Student: The target is the beta subunit of an aromatic-ring-hydroxylating dioxygenase from Paraburkholderia unamae: MNVTDHLGGDLGEAIVFIWKEAELLDRKRYEAWAALWTEEGIYVVPTDAEATDFTRTLNYAFDDARMRKMRLARMTSGAAISADSAAATVRTVSRFTLGAVQDDSFEVDAAQIVTAYKRESYTTFIANVTYRLCRRDGALKLERKIVRLINAADSLDALGFLL

The starting design is an 85-residue minibinder: MKKVDKEEVIEIAIKLVYYASKSDGEDEELEKKIQELYDELLEKLKIMVKEGLYIKTAKKILEHIDGNLDEEQAEEFRELYEELR

Predicted structure:
């Protein structure tokens, strides 16, 4: 069975879901974005692109539901030092590859490019992303998103938005 | 005087965030452990910044703390991070 056979099934549905997730972030529809997640869902941006055990390594973000809520609150308030004007972002997600498949979940690998514009400056974040999606009452939900920046080993200054 | 052990400081930071994430503020022994990790981490990071040791690692640890602790918990670490930019 090849990739083309899956485009009308799980992978095709996942691509639509992932593009919706990306649109919600760029449009700053954070309540809707949070609703995509399962209660147990984990958002990870590791500092080591090769990390596999995120509980034992440093991460730019490693959010359960509580931490995702707190991160969104920081992003929408004036409390963060860098939040006096939110960056405008446009992201593309492509190169979708079906990964591990389980009874109720499956993984999708993709390439993500986020361009952020703030204070007359463009910054680009380039990553390999792994999504773990699962079904709840027939609808896809996001159970894990791992954003592996290609420059994760560098010190990153601008984390004023979600990747 | 012993040098700061880079890997030890990383482990302290990971433990601090882990135990803080489990806290509801009511377990007295847990809160004491969190405070001990907090104080030790801050002391070691200050040495790293002052002596110019492992600055790239110090920045990553501070980003880990800033990204994963509540704002009030991270206040002293944020001040230290601003010194490094």
């Amino acid at each position: 069975m090849n990739v083309t056979d899956h485009l009308g099934g799980d992978l095709g549905e996942a691509i639509v879901f992932i593009w919706k997730e990306a649109e919600l972030l760029d449009r700053k529809r954070y309540e809707a974005w949070a609703a995509l997640w399962t209660e147990e869902g984990i958002y990870v941006v590791p500092t080591d692109a090769e990390a596999t055990d995120f509980t034992r390594t440093l991460n730019y973000a490693f959010d359960d539901a509580r931490m995702r809520k707190m991160r969104l609150a920081r992003m929408t308030s004036g409390a963060a030092i860098s939040a006096d004007s939110a960056a405008a972002t446009v992201r593309t997600v492509s190169r979708f590859t079906l990964g591990a498949v389980q009874d109720d979940s499956f993984e999708v690998d993709a390439a993500q490019i986020v361009t952020a514009y703030k204070r007359e400056s463009y910054t680009t974040f380039i990553a390999n992303v792994t999504y773990r999606l699962c079904r709840r009452d027939g609808a896809l939900k996001l159970e894990r998103k791992i954003v592996r920046l290609i420059n994760a080993a560098d010190s990153l200054d601008a984390l004023g938005f979600l990747l | 005087m012993k040098k700061v052990d880079k890997e030890e400081v990383i482990e302290i930071a990971i433990k601090l965030v882990y135990y803080a994430s489990k806290s509801d503020g009511e377990d007295e022994e847990l809160e004491k452990k969190i405070q001990e990790l907090y104080d030790e981490l801050l002391e070691k990071l200050k040495i790293m910044v002052k002596e110019g040791l492992y600055i790239k690692t110090a920045k990553k640890i501070l980003e880990h703390i800033d990204g994963n602790l509540d704002e009030e918990q991270a206040e002293e670490f944020r001040e230290l991070y601003e010194e490094l930019r």

Where do they meet?

Tutor: The target site includes a loop around L58, strand residue Y60, a helical stretch from R66 to R74, and a loop from A153 to L159. The binder approaches mainly with helices 1 and 3. All structures and binding effects here are computed, not measured. Each trial is compared with the reference, the best design so far.

Student: What do K60R and H64N do in trial 1?

Tutor: Predicted affinity is far lower. In binder helix 3, K60 hydrogen-bonds to the backbone of target T47, A152 and A153, while H64 rests against target L58 and bonds to the N59 backbone. The variant cannot be placed reliably, so its contacts are unknown, and neither swap can be blamed alone.

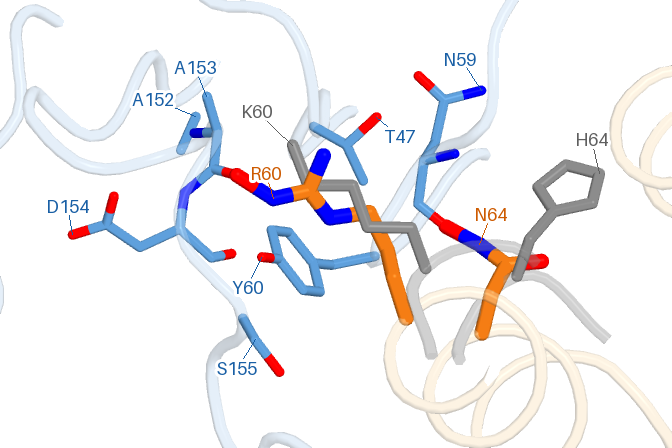
K60R and H64N near target T47, N59 and A153, with old side chains gray, new ones orange and target residues blue. The close-ups each come from a single predicted structure, whose polar contacts are dashed; the discussion ignores those that don't recur across predictions.

Student: Trial 2 pairs I10D with K60E. What happens?

Tutor: The predicted effect is strongly negative, again without a dependable pose. Binder I10, in helix 1, normally lies against target L58. A charge beside that leucine could be costly, as could an acid facing the backbone carbonyls that probably accept K60's hydrogen bonds. Both pairs are dropped.

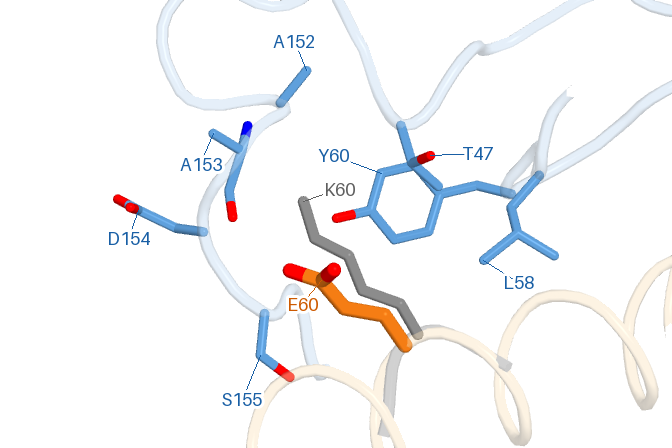
K60E laid onto the earlier pose, near target T47, A152 and A153.

Student: And I61L in trial 3?

Tutor: Predicted affinity is about the same. Either side chain reaches from helix 3 to target L58, suggesting some latitude in hydrophobic shape. A few contacts appear elsewhere without a net benefit, and I61 stays.

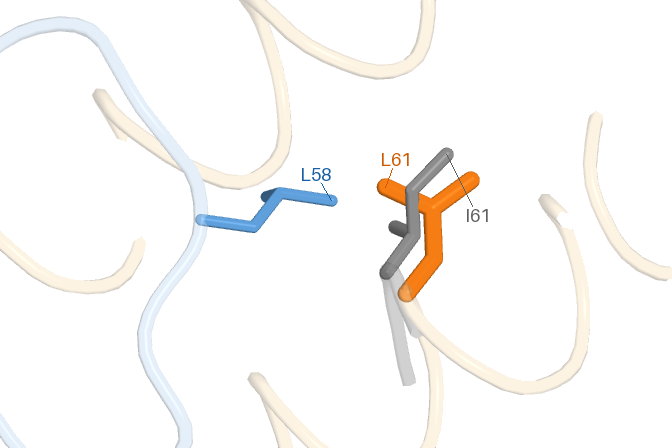
I61L beside target L58.

Student: How do H64M and G67N fare in trial 4?

Tutor: They are expected to enhance affinity greatly, and become the reference. Binder M64 trades histidine's hydrogen bond for packing against target L58 and N59. Binder G67 offers only a backbone bond to target R71; N67 keeps it, adds another to R74, touches A158 and bonds to the L159 backbone. Flexible methionine plausibly suits the leucine surface, and an amide the loop backbone, but their contributions cannot be separated.

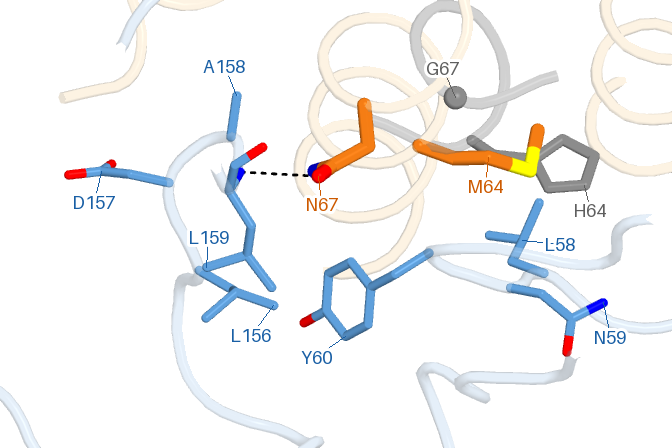
H64M and G67N with target L58, N59, A158 and L159.

Student: What about N68Y in trial 5?

Tutor: It is predicted to destabilize the complex severely, so N68 stays. This helix 3 asparagine hydrogen-bonds to target R71 and the Y60 backbone, and through its own backbone to R74. Tyrosine instead leans on target M67, the binder shifts, and binder K60 loses hydrogen bonds. The ring may be too large for this polar spot.

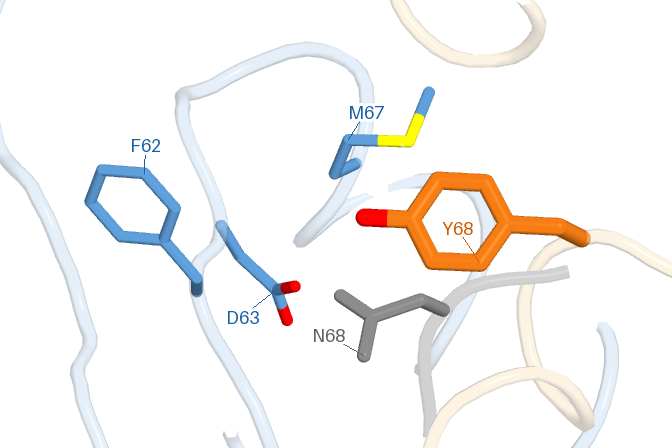
N68Y near target F62, D63 and M67, with the old binder laid onto the new pose.

Student: Trial 6 is L62Y. What is the result?

Tutor: Predicted affinity is higher, and Y62 joins the reference. Neither residue at this helix 3 position contacts the target consistently. Elsewhere, binder K22 now touches target R66 and binder N67 touches target Y60, while binder S23 loses a backbone bond. The contacts do not clearly explain the gain.

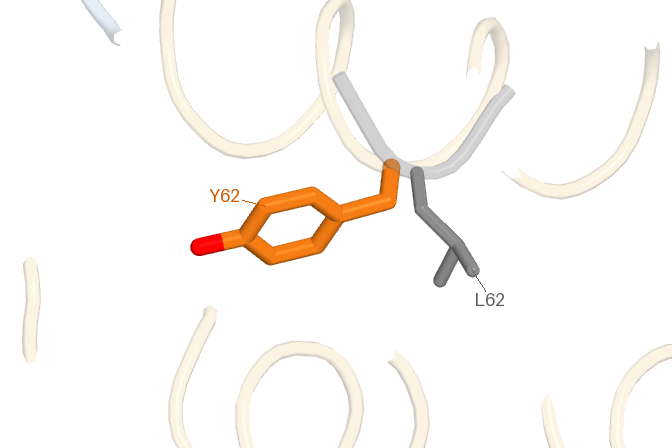
L62Y, with no target residue close enough to draw.

Student: What does I10A do in trial 7?

Tutor: It is computed to be highly unfavorable, and I10 is kept. Alanine still touches target L58, and binder I14 now does too. A methyl group presumably buries much less of that leucine than isoleucine does, so retaining a contact need not retain its value.

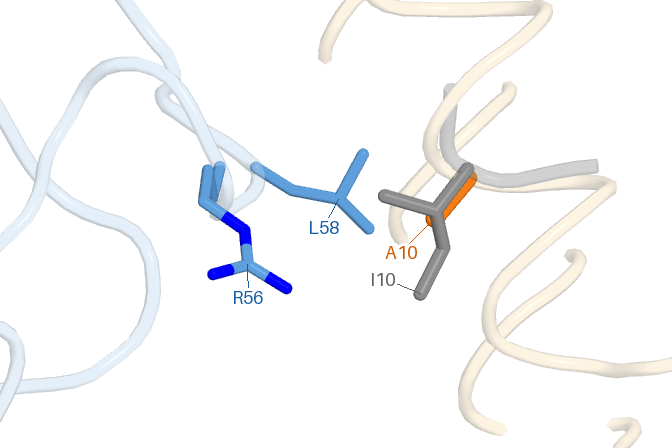
I10A beside target R56 and L58.

Student: And E63G with D66N in trial 8?

Tutor: The predicted effect is positive, and both helix 3 swaps are carried forward. Binder E63 hydrogen-bonds to target Y60 and S155, whereas glycine only grazes them. Binder N66 settles against target A158, which aspartate merely brushes. Binder K60 loses hydrogen bonds, but binder K59 gains one to target S155, and binder N67 to the D157 backbone. Less bulk, or less negative charge near target D157, may let the helix sit closer; neither swap is tested alone.

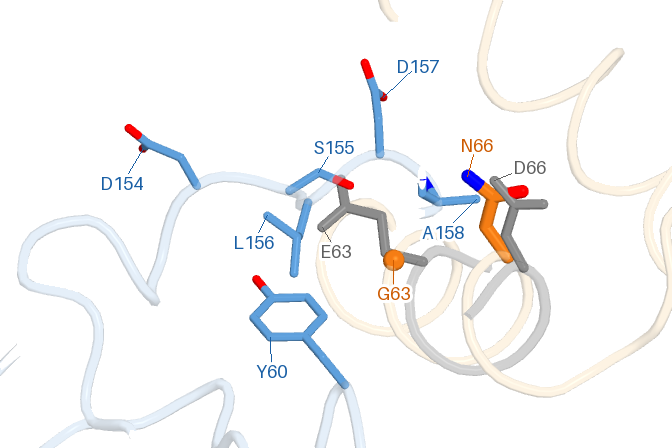
E63G and D66N with target Y60, S155, D157 and A158.

Student: What does N68Y do on this reference, in trial 9?

Tutor: Predicted affinity again falls steeply, and the swap is dropped. Tyrosine bonds to target D63 and R71 and touches M67, but loses asparagine's bond to the target Y60 backbone. Neighboring binder N67 also loses bonds to target R71 and L156. Both tyrosine trials suggest that the compact amide fits this spot better.

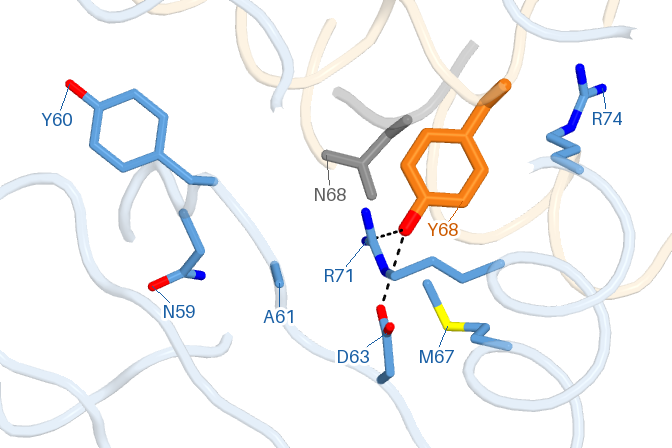
N68Y among target Y60, D63, M67 and R71.

Student: How about Y19L in trial 10?

Tutor: The predicted effect is neutral. Neither side chain at this helix 1 position makes lasting contact with the target, which probably explains the indifference. Y19 stays.

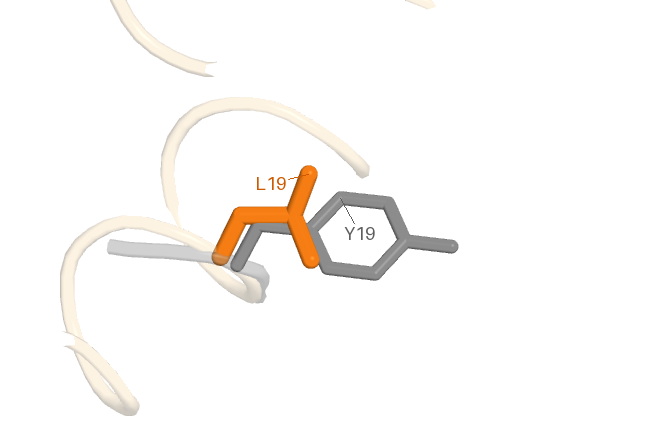
Y19L, with no target residue near enough to show.

Student: And T57M in trial 11?

Tutor: It is expected to leave affinity essentially unchanged, so T57 remains. From binder helix 3, threonine and methionine alike only skim target L58. Extra hydrophobic length apparently finds little to cover.

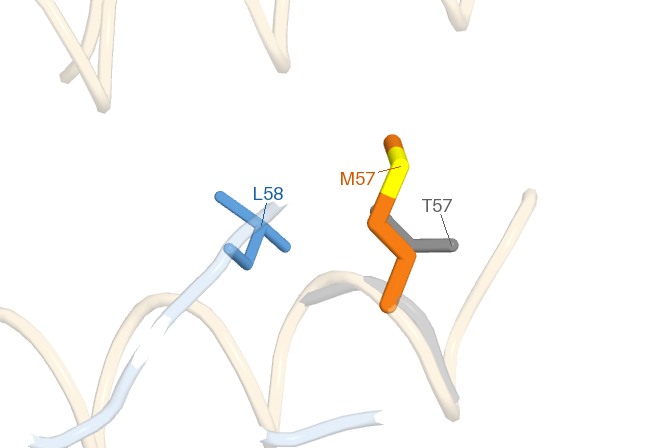
T57M near target L58.

Student: Trial 12 combines D24E and N67H. What follows?

Tutor: The pair is expected to reduce affinity, and is set aside. In a binder loop, D24 scarcely reaches target R66, while the longer E24 forms a salt bridge with it. Binder H67 packs against target Y60, D157 and A158 and retains bonds to the L156 and D157 backbone, but loses asparagine's bond to L159. Binder K59 also releases target S155. The ring may fit the loop less well, though the swaps are not separated.

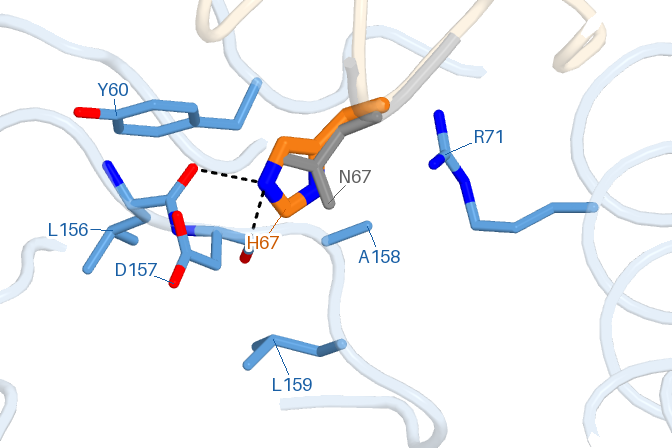
N67H with target Y60, R71 and L156 to L159.

Student: What comes of N66V in trial 13?

Tutor: It is predicted to stabilize the complex and becomes the reference. Binder N66 rests on target A158; valine covers D157 as well. Target D157 also gains a hydrogen bond from binder Y62 and a salt bridge with binder R78. A compact nonpolar group probably suits this surface because it can be buried without stranding polar atoms.

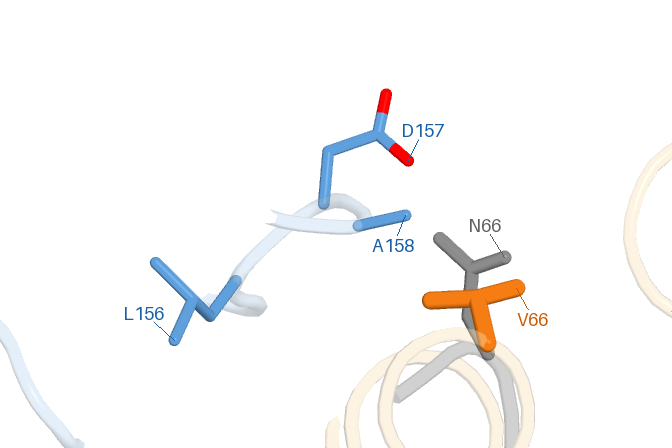
N66V beside target D157 and A158.

Student: What about I14K with I61F in trial 14?

Tutor: Predicted affinity is much lower, so both isoleucines stay. Binder I14, in helix 1, packs against target R56 and T57; lysine contacts T57 and bonds to its backbone, but leaves R56. Binder F61 still meets target L58, yet binder I10 no longer does. The ring may crowd I10 away, or the lysine may be unwelcome near an arginine.

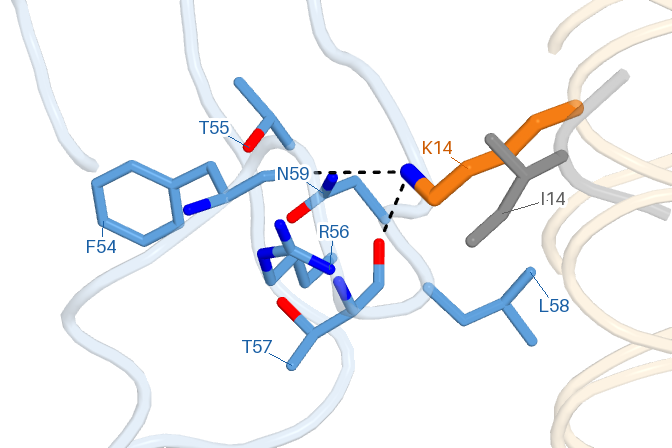
I14K near target R56, T57 and L58.

Student: And Y81K with E82K in trial 15?

Tutor: Computed affinity hardly changes, and neither is kept. In helix 4, binder Y81 lies against target S155, whereas lysine only brushes S155 and D157. Binder position 82 has no steady contact either way. Binder R78 loses its salt bridge while binder K59 gains packing on target S155, so these peripheral contacts may be minor or may offset each other.

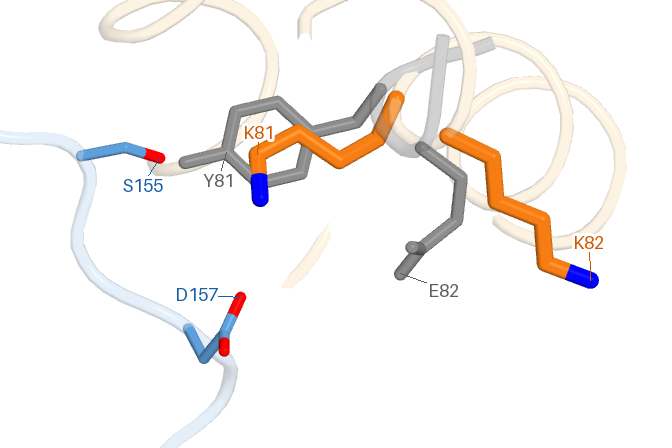
Y81K and E82K near target S155 and D157.

Student: How do K22E and N67A fare in trial 16?

Tutor: Together they are computed to be very unfavorable, and the reference stands. Binder K22, in helix 1, loses its backbone bond to target R66. Binder A67 touches target Y60 and still bonds to R71, but the bonds to R74 and the L156, D157 and L159 backbone vanish. Binder K59, Y62 and V66 also lose contacts with that loop. The missing amide is a plausible cause, though K22E may contribute.

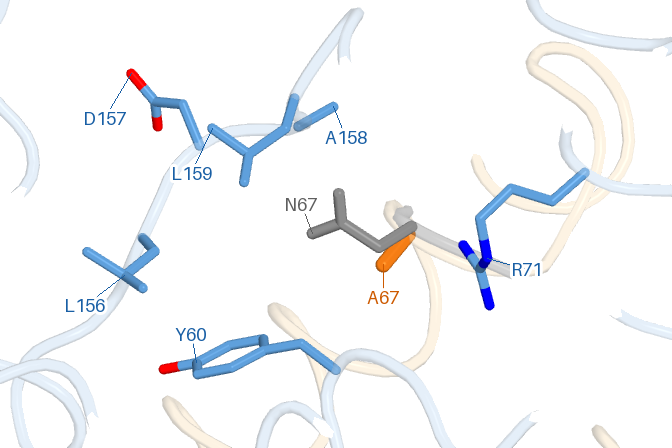
N67A with target Y60, R71 and L156 to L159.

Student: What does G63Y do in trial 17?

Tutor: Its predicted effect is sharply negative, and G63 stays. Tyrosine packs against target Y60, D154 and S155, far beyond glycine's light touch. However, binder K59, Y62 and N67 lose hydrogen bonds to target S155 or D157. The ring probably props the helix away from the loop, consistent with the earlier gain when glutamate is removed.

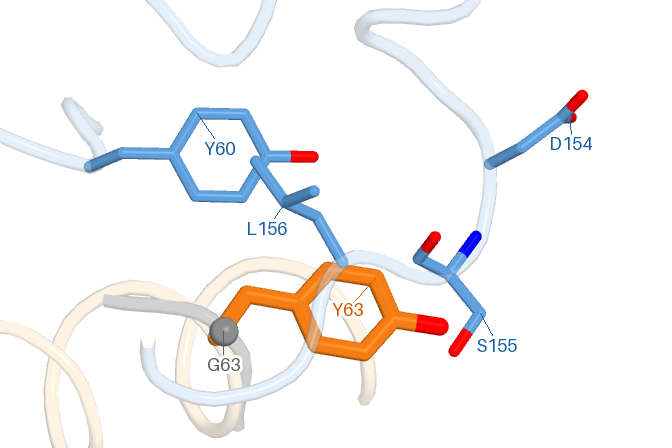
G63Y among target Y60, D154, S155 and L156.

Student: Which design is best overall?

Tutor: The one from trial 13, with far higher predicted affinity than the start and a confidently modelled interface. It carries L62Y, E63G, H64M, D66V and G67N: MKKVDKEEVIEIAIKLVYYASKSDGEDEELEKKIQELYDELLEKLKIMVKEGLYIKTAKKIYGMIVNNLDEEQAEEFRELYEELR

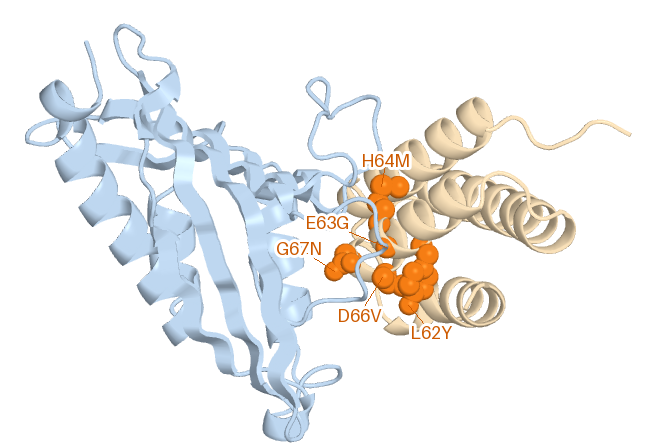
The final complex, with the target pale blue, the binder pale orange and the changed side chains as orange spheres.

Student: So what does this target want from a binder?

Tutor: The predictions favor hydrophobic cover over target R56 to N59, especially L58, from binder I10, I14, M64 and isoleucine or leucine at 61. They also favor a close approach to the target's S155 to L159 loop, with glycine at binder 63, valine at 66 and tyrosine at 62. Asparagines at binder 67 and 68 link that loop, target Y60, R71 and R74 through hydrogen bonds. Binder K60 is worth retaining, though it is never swapped alone.

The predictions argue against shrinking binder I10 or placing tyrosine at 63 or 68. With less certainty, because the swaps come in pairs, they discourage charges at binder 10 and 14, phenylalanine at 61, and replacing N67. Binder positions 19, 57, 81 and 82 appear tolerant of the swaps tried.